# A helical minibinder against a Rhodanobacter DUF3887 protein

The target was a DUF3887 domain-containing protein from an unclassified Rhodanobacter.

Target sequence: MSSKLLDDLDHGQYAAAGADFDTKMKVLTPERLQSFWEKLPERWGALGARDNARLVQKDGNDIVVTPLHFGDKVANAVVVCTPAGQISGFHVFLQP

Starting binder, 90 residues: SKKIKKLKKLFKKGLKKFLKIEKTSKNPLAAFLAFNELFFFFLSLIEDVKDELEEEDEEEKEEAKKFEDDLWDTFNSHAPRLFKKLIKEA

In silico complex, binder last:
């Protein structure tokens, strides 16, 4: 689920990327998701390597953390997956 | 710009309210999701404002960019702490 989301974003497939968003997450329309995703390399550098994802389970949700390399910076891409198979959270922020 | 000034006030109030609720909350997942929602809400609003600006609105364009940069900076300053709480094992 989380790797599909990131793959879709990498390939410019923003409608597909949001297909599994829950109702609250669907405020991120394909256009808004595109704007968010494209801002990352503008601010941090060209997107490069993706490190191995880490799974943390909390309150019945899967929290998948994937380090992403933007130039010489590293960010955490965090995807929260519900037991029902929907994405309830998604964000990318720089590691401290 | 009156729109950007209003957005700044709303964001400061929303962030302050969120931080008060977060301090009393015992649910790090809910807090992380609420903060993420707050970020995207204001990011979407400033993007809408930027889309409405015309070429001659240089002062407003600069102001909008400043707000957007401040929004990203604020989020990045809080996100690691919220993330740490989220992944902390009980």
């Amino acid at each position: 689920m989380s790797s599909k989301l990131l793959d879709d974003l990498d390939h410019g497939q923003y409608a597909a990327a949001g297909a599994d968003f829950d109702t609250k997450m669907k405020v991120l329309t394909p256009e808004r998701l595109q704007s968010f995703w494209e801002k990352l390399p503008e601010r941090w550098g060209a997107l490069g390597a993706r490190d191995n994802a880490r799974l943390v389970q909390k309150d019945g949700n899967d929290i998948v953390v994937t380090p992403l390399h933007f130039g010489d910076k590293v960010a955490n891409a965090v995807v929260v997956c519900t037991p029902a198979g929907q994405i309830s959270g998604f964000h990318v922020f720089l590691q401290p | 710009s009156k729109k950007i000034k209003k957005l700044k006030k709303l964001f400061k109030k929303g962030l302050k309210k969120f931080l008060k609720i977060e301090k009393t909350s015992k649910n790090p997942l809910a807090a992380f999701l609420a903060f993420n929602e707050l970020f995207f809400f204001f990011l979407s609003l400033i993007e809408d404002v930027k889309d409405e600006l015309e070429e001659e609105d240089e002062e407003e364009k600069e102001e909008a960019k400043k707000f957007e940069d401040d929004l990203w900076d604020t989020f990045n300053s809080h996100a690691p702490r919220l993330f740490k709480k989220l992944i902390k094992e009980a």

Nothing was measured in the laboratory: every structure and every outcome was a computed prediction.

The site had two parts. The target's helices offered Leu28, Phe36, Leu40 and Trp44 amid the positive charges of Lys24, Arg32, Lys39 and Arg43. Its strands offered a largely nonpolar surface including Val56, Ile63, Val78, Val80, His91 and Phe93. The binder covered both with its second and third helices. Each candidate was compared with the parent, the best design up to that point.

## A79Y and I87D

The first candidate, A79Y with I87D in helix 3, was predicted to be neutral. Tyr79 kept alanine's contact with target Phe93 and also reached His91, while Asp87 exchanged a nonpolar contact with target Val56 for a salt bridge to Arg54. Binder Asn36, however, let go of target His91. Gains and losses may have cancelled, and the parent stayed.

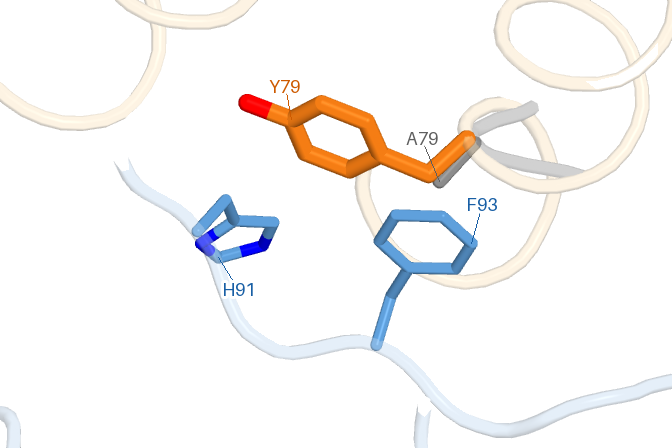
A79Y beside target His91 and Phe93, with the old side chain gray, the new one orange and target residues blue. Each close-up shows one of several predicted models, with close polar atoms joined by dashes; only those that persist from model to model count as bonds in the text.

## E47M and L86R

Combining E47M and L86R brought a predicted loss, and neither was kept. In helix 2, Met47 lay against target Arg32 and Ser35 but gave up glutamate's hydrogen bond to the serine. In helix 3, Arg86 lost leucine's contact with target Ile63 and its backbone hydrogen bond to Lys58, and placed a positive charge beside that lysine. Either change could have been costly.

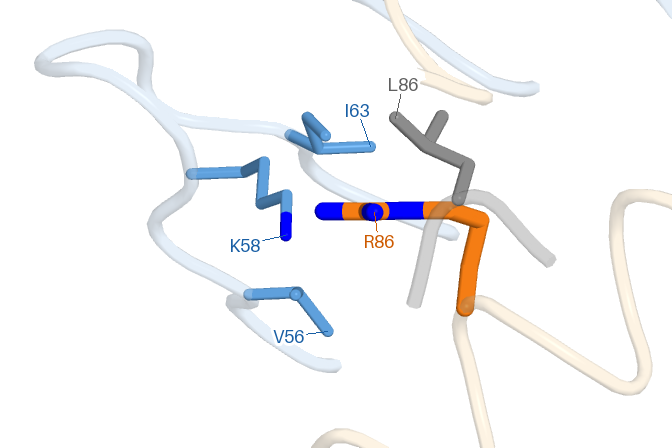
L86R near target Val56, Lys58 and Ile63, with the old binder laid onto the new pose.

## F40Q and L86Q

F40Q together with L86Q was predicted to impair binding severely. Binder Phe40, in helix 2, had rested against target Leu28 and Phe36, whereas glutamine reached only Leu28. Gln86 preserved leucine's contacts. This suggested the missing ring as the larger problem, although the pair could not establish that. Both edits were dropped.

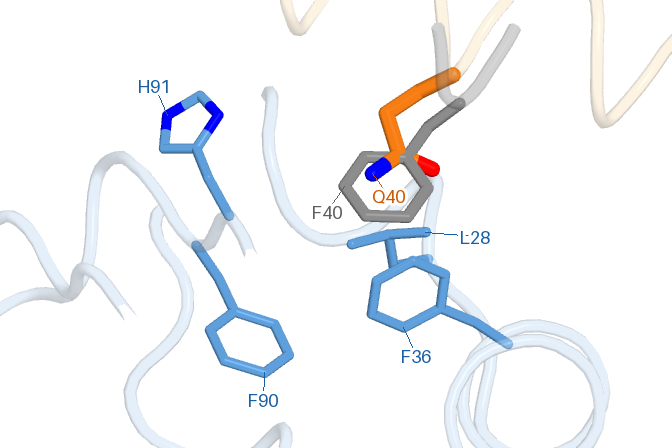
F40Q among target Leu28, Phe36, Phe90 and His91.

## D73Q

D73Q, in helix 3, was predicted to be harmless but offered no advantage, so the parent stood. The aspartate's salt bridge to target Arg43 vanished, and glutamine found no lasting partner. The bridge was probably dispensable because binder Asp69 also paired with that arginine.

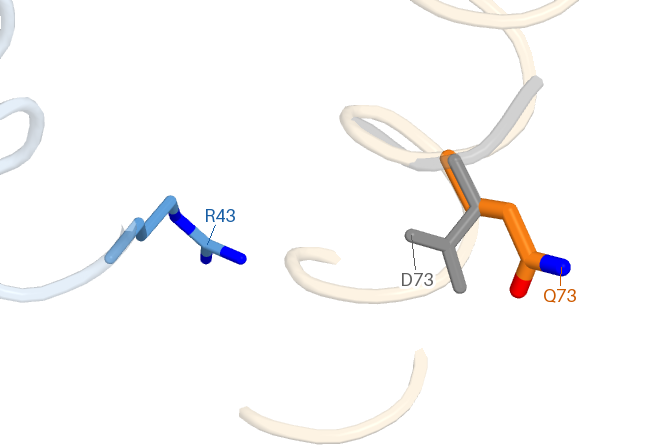
D73Q near target Arg43.

## E47D

The edit E47D produced a predicted gain and became part of the parent. One methylene shorter than glutamate, Asp47 retained the hydrogen bond to target Ser35 and added a salt bridge to Lys39, apparently placing its charge where it could serve both. Binder Leu43 also met target Lys39, and binder Asn76 bonded to the backbone of target Leu94, while the Asp73 bridge lapsed.

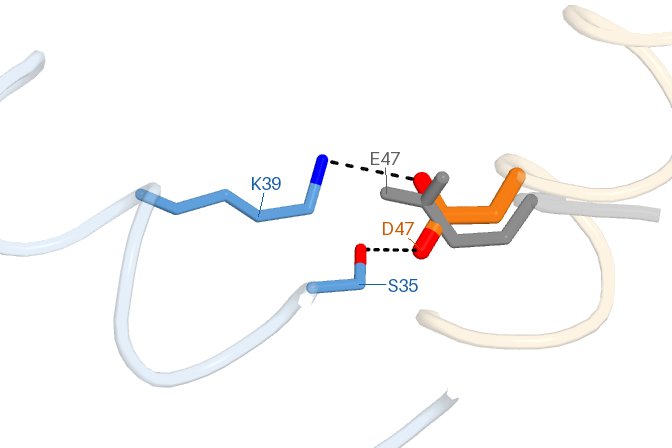
E47D with target Ser35 and Lys39.

## K50R and D69F

The pair K50R and D69F was predicted to be deleterious and was set aside. Binder Lys50 had sat close to the like charge of target Lys39, and arginine made no persistent contact. Phe69, in helix 3, leaned on target Arg43 but could not replace aspartate's salt bridge. Binder Leu43 also lost target Phe36 and Lys39. Removing the remaining acidic partner of Arg43 was a plausible cause, though it was not tested alone.

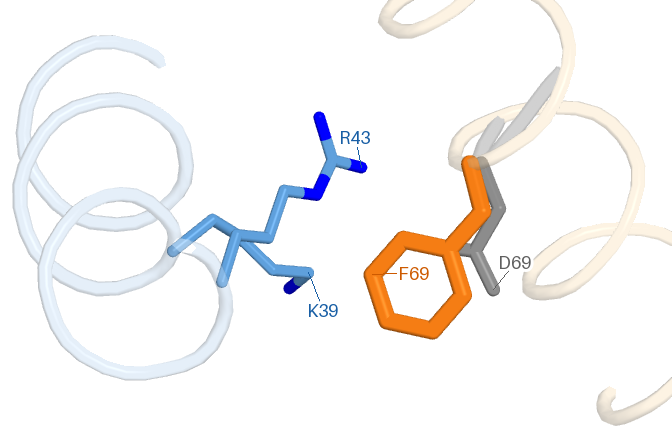
D69F near target Lys39 and Arg43, with the old binder laid onto the new pose.

## L33G and E68D

L33G with E68D was predicted to destabilize the complex, leaving the parent in place. Glycine removed the helix 2 side chain that had covered target Val80, although binder Phe32 picked up that valine along with Gly89 and Phe90. Asp68, in helix 3, maintained the salt bridge to target Lys39. Glycine, which also favors helices poorly, was the likelier culprit, but the edits were not separated.

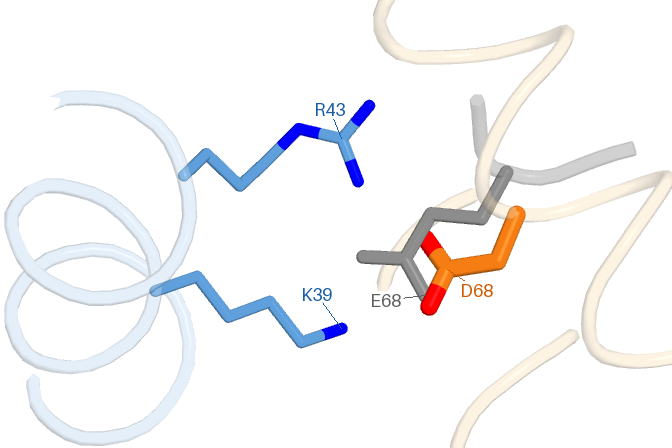
E68D beside target Lys39 and Arg43.

## L33H and L86D

A large predicted loss followed L33H and L86D, and both were discarded. His33 touched target Ser88 instead of Val80, and Asp86 touched target Val56 instead of Ile63. Binder Asn36 lost its hydrogen bond to target His91 as well. Two leucines facing nonpolar strand residues had become polar at once, which probably suited that surface badly.

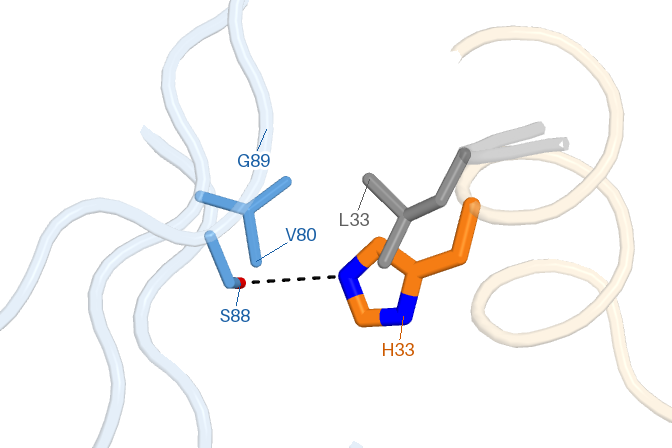
L33H near target Val80, Ser88 and Gly89.

## F40R

On its own, F40R was predicted to be very harmful and was rejected. Arginine reached target Met25 and Leu28 but not Phe36, and binder Leu43 came away from target Phe36 and Lys39. Both replacements of binder Phe40 had thus lost contact with the target's Phe36 ring, suggesting that this spot needed a large nonpolar side chain.

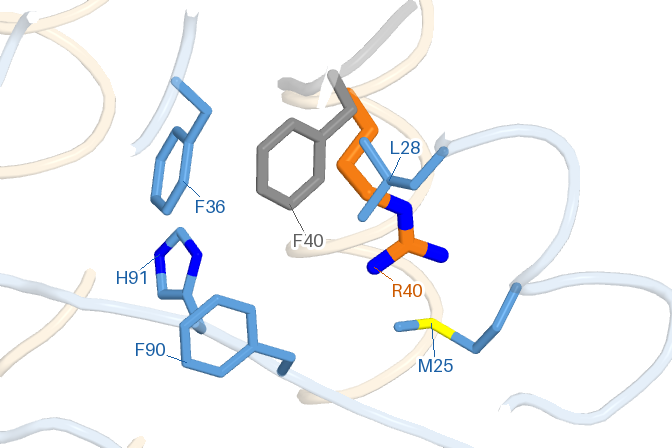
F40R among target Met25, Leu28, Phe36, Phe90 and His91.

## L33F and F39I

Together, L33F and F39I were predicted to destabilize the complex greatly, so the parent was retained. Phe33 still covered target Val80 and added Ser88. Ile39, also in helix 2, kept target His91 but lost Phe36, and binder Asn36 parted from His91. Both edits preserved hydrophobic character, so shape was probably at issue, though the responsible position remained uncertain.

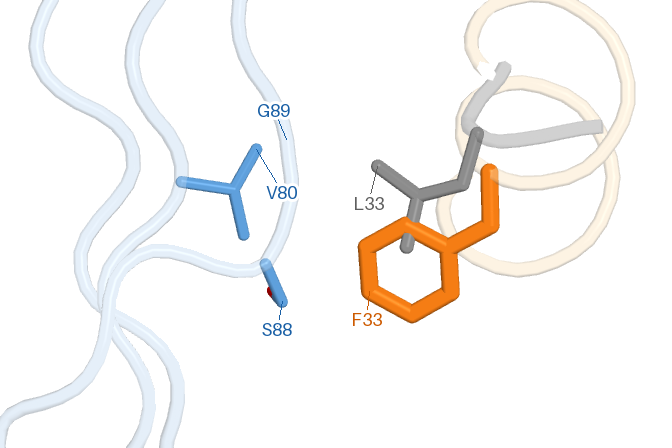
L33F beside target Val80, Ser88 and Gly89.

## S44I

S44I, in helix 2, was predicted to improve binding and was carried forward. The parent's serine had touched only target Arg32. Isoleucine kept that contact and extended to Val27, probably burying nonpolar surface on the valine and the arginine's stem that serine was too small to cover.

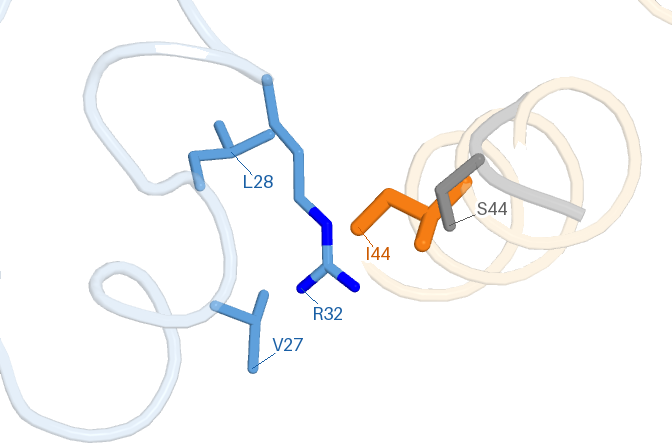
S44I with target Val27, Leu28 and Arg32.

## L86F

Made alone, L86F gave a predicted loss and was not adopted. The ring kept leucine's contact with target Ile63 and added Lys58, but binder Lys88 lost its backbone hydrogen bond to that lysine. The extra bulk may have displaced the end of the binder, so hydrophobicity alone seemed insufficient here.

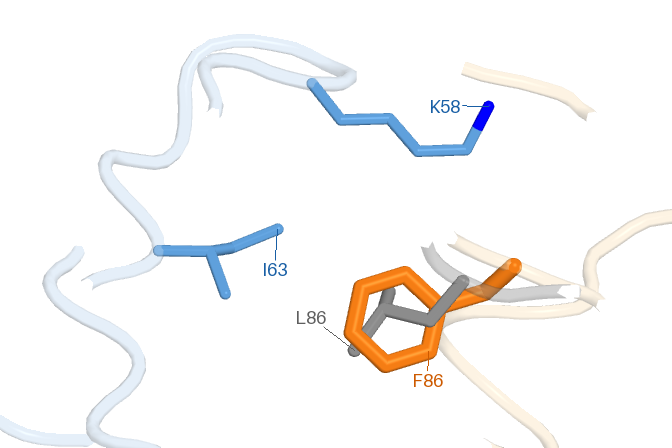
L86F against target Lys58 and Ile63.

## E68A

The substitution E68A was predicted to be strongly deleterious, and glutamate stayed. Binder Glu68 had lain along target Lys39 and formed a salt bridge with it, and alanine did neither. Binder Leu43 and Asp47 also lost that lysine, and Asp47 lost target Ser35. The acid at position 68 appeared to organize a whole network, perhaps by holding the flexible lysine in place.

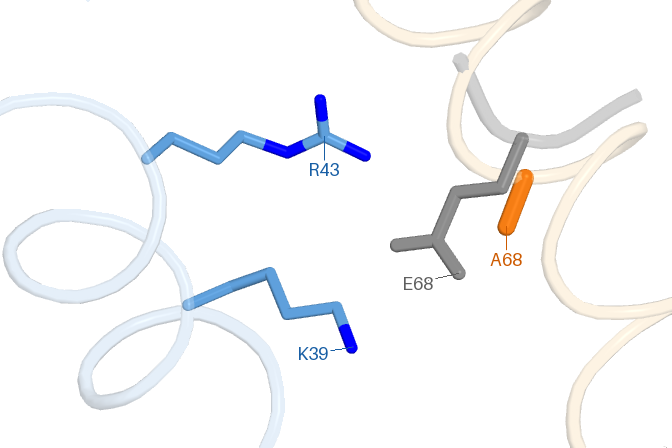
E68A near target Lys39 and Arg43.

## N36F

N36F, in helix 2, was predicted to impair binding and went no further. The new ring touched target Phe90 and His91, but it could not make asparagine's hydrogen bond to the Phe90 backbone. Added nonpolar contact seemingly did not compensate for depriving a strand's backbone of its polar partner.

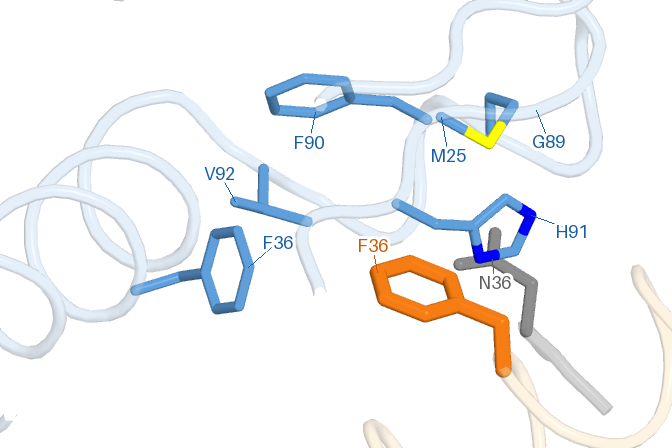
N36F among target Met25, Phe36, Gly89, Phe90, His91 and Val92.

## E37Q and N76G

The combination of E37Q and N76G was predicted to be beneficial, and both entered the parent. In helix 2, Gln37 remained against target Lys24 without glutamate's salt bridge. In helix 3, Gly76 gave up asparagine's contact and backbone hydrogen bond with target Leu94. These lost interactions did not explain the gain, and neither edit could be credited alone.

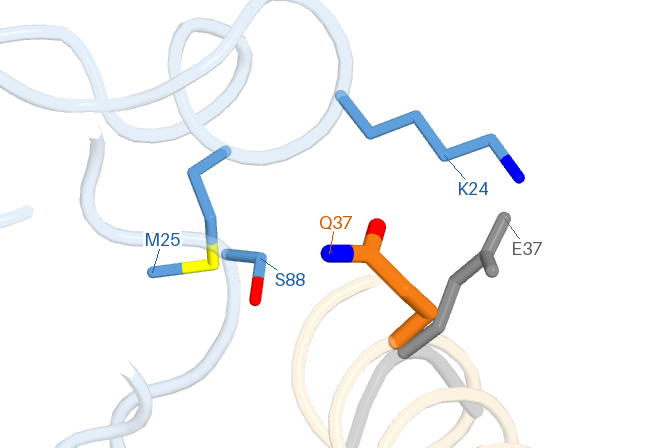
E37Q near target Lys24, Met25 and Ser88.

## F39P and L86F

F39P with L86F gave a large predicted loss, and the parent was unchanged. Binder Phe39 had spanned target Phe36 and His91, and Leu86 had met target Ile63 and Lys58. The edited binder could not be placed reliably, so its contacts were unknown. L86F had already been unfavorable alone, and proline probably added damage by removing a ring and disrupting helix 2.

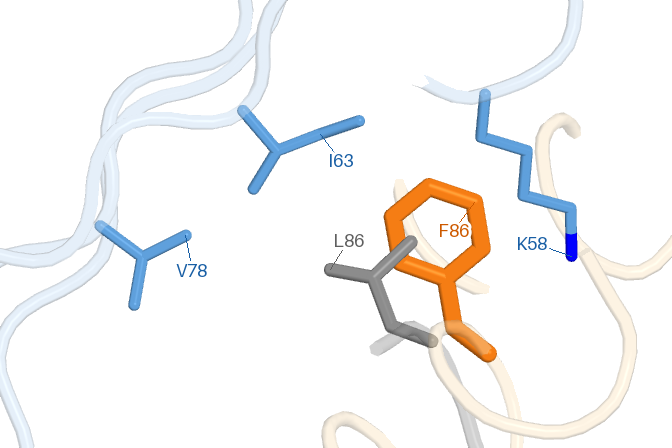
L86F with target Lys58, Ile63 and Val78.

## The resulting design

The best design carried E37Q, S44I, E47D and N76G. It was predicted to bind far better than the starting binder, with a confidently modelled interface.

Final sequence: SKKIKKLKKLFKKGLKKFLKIEKTSKNPLAAFLAFNQLFFFFLILIDDVKDELEEEDEEEKEEAKKFEDDLWDTFGSHAPRLFKKLIKEA

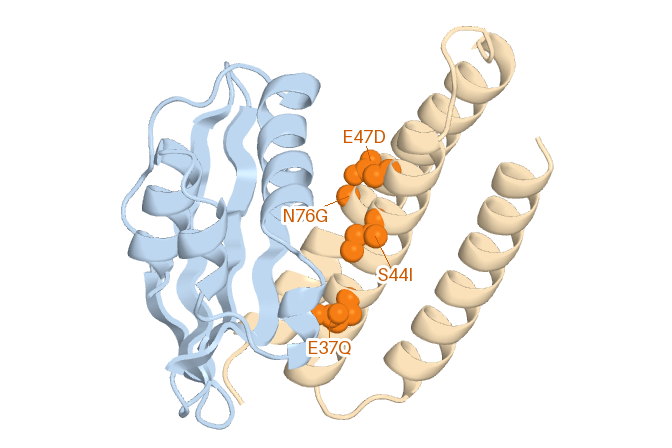
The whole final complex, with the target pale blue, the binder pale orange and side chains that differ from the start as orange spheres.

## What this target wants from a binder

The predictions favored an aromatic core around target Phe36, supplied by binder Phe40 and Phe39, with the evidence clearest for Phe40. Binder Trp72 on the target's helices and Phe32 and Phe83 on its strands also made broad contacts, but were never varied. Around that core, the favored residues were a branched hydrophobe at 44 for target Val27, leucine at 86 for Ile63 and, less certainly, leucine at 33 for Val80.

The favored polar contacts were specific: binder Asn36 to the backbone of target Phe90, and Asp47 and Glu68 converging on target Lys39, probably supported by Asp69 at target Arg43. The salt bridges from binder positions 37 and 73 appeared expendable. The predictions argued against polar or charged residues at 40, loss of the acid at 68, aromatic rings at 36 or 86 and, from paired edits only, glycine or proline at the contact positions tried in helix 2.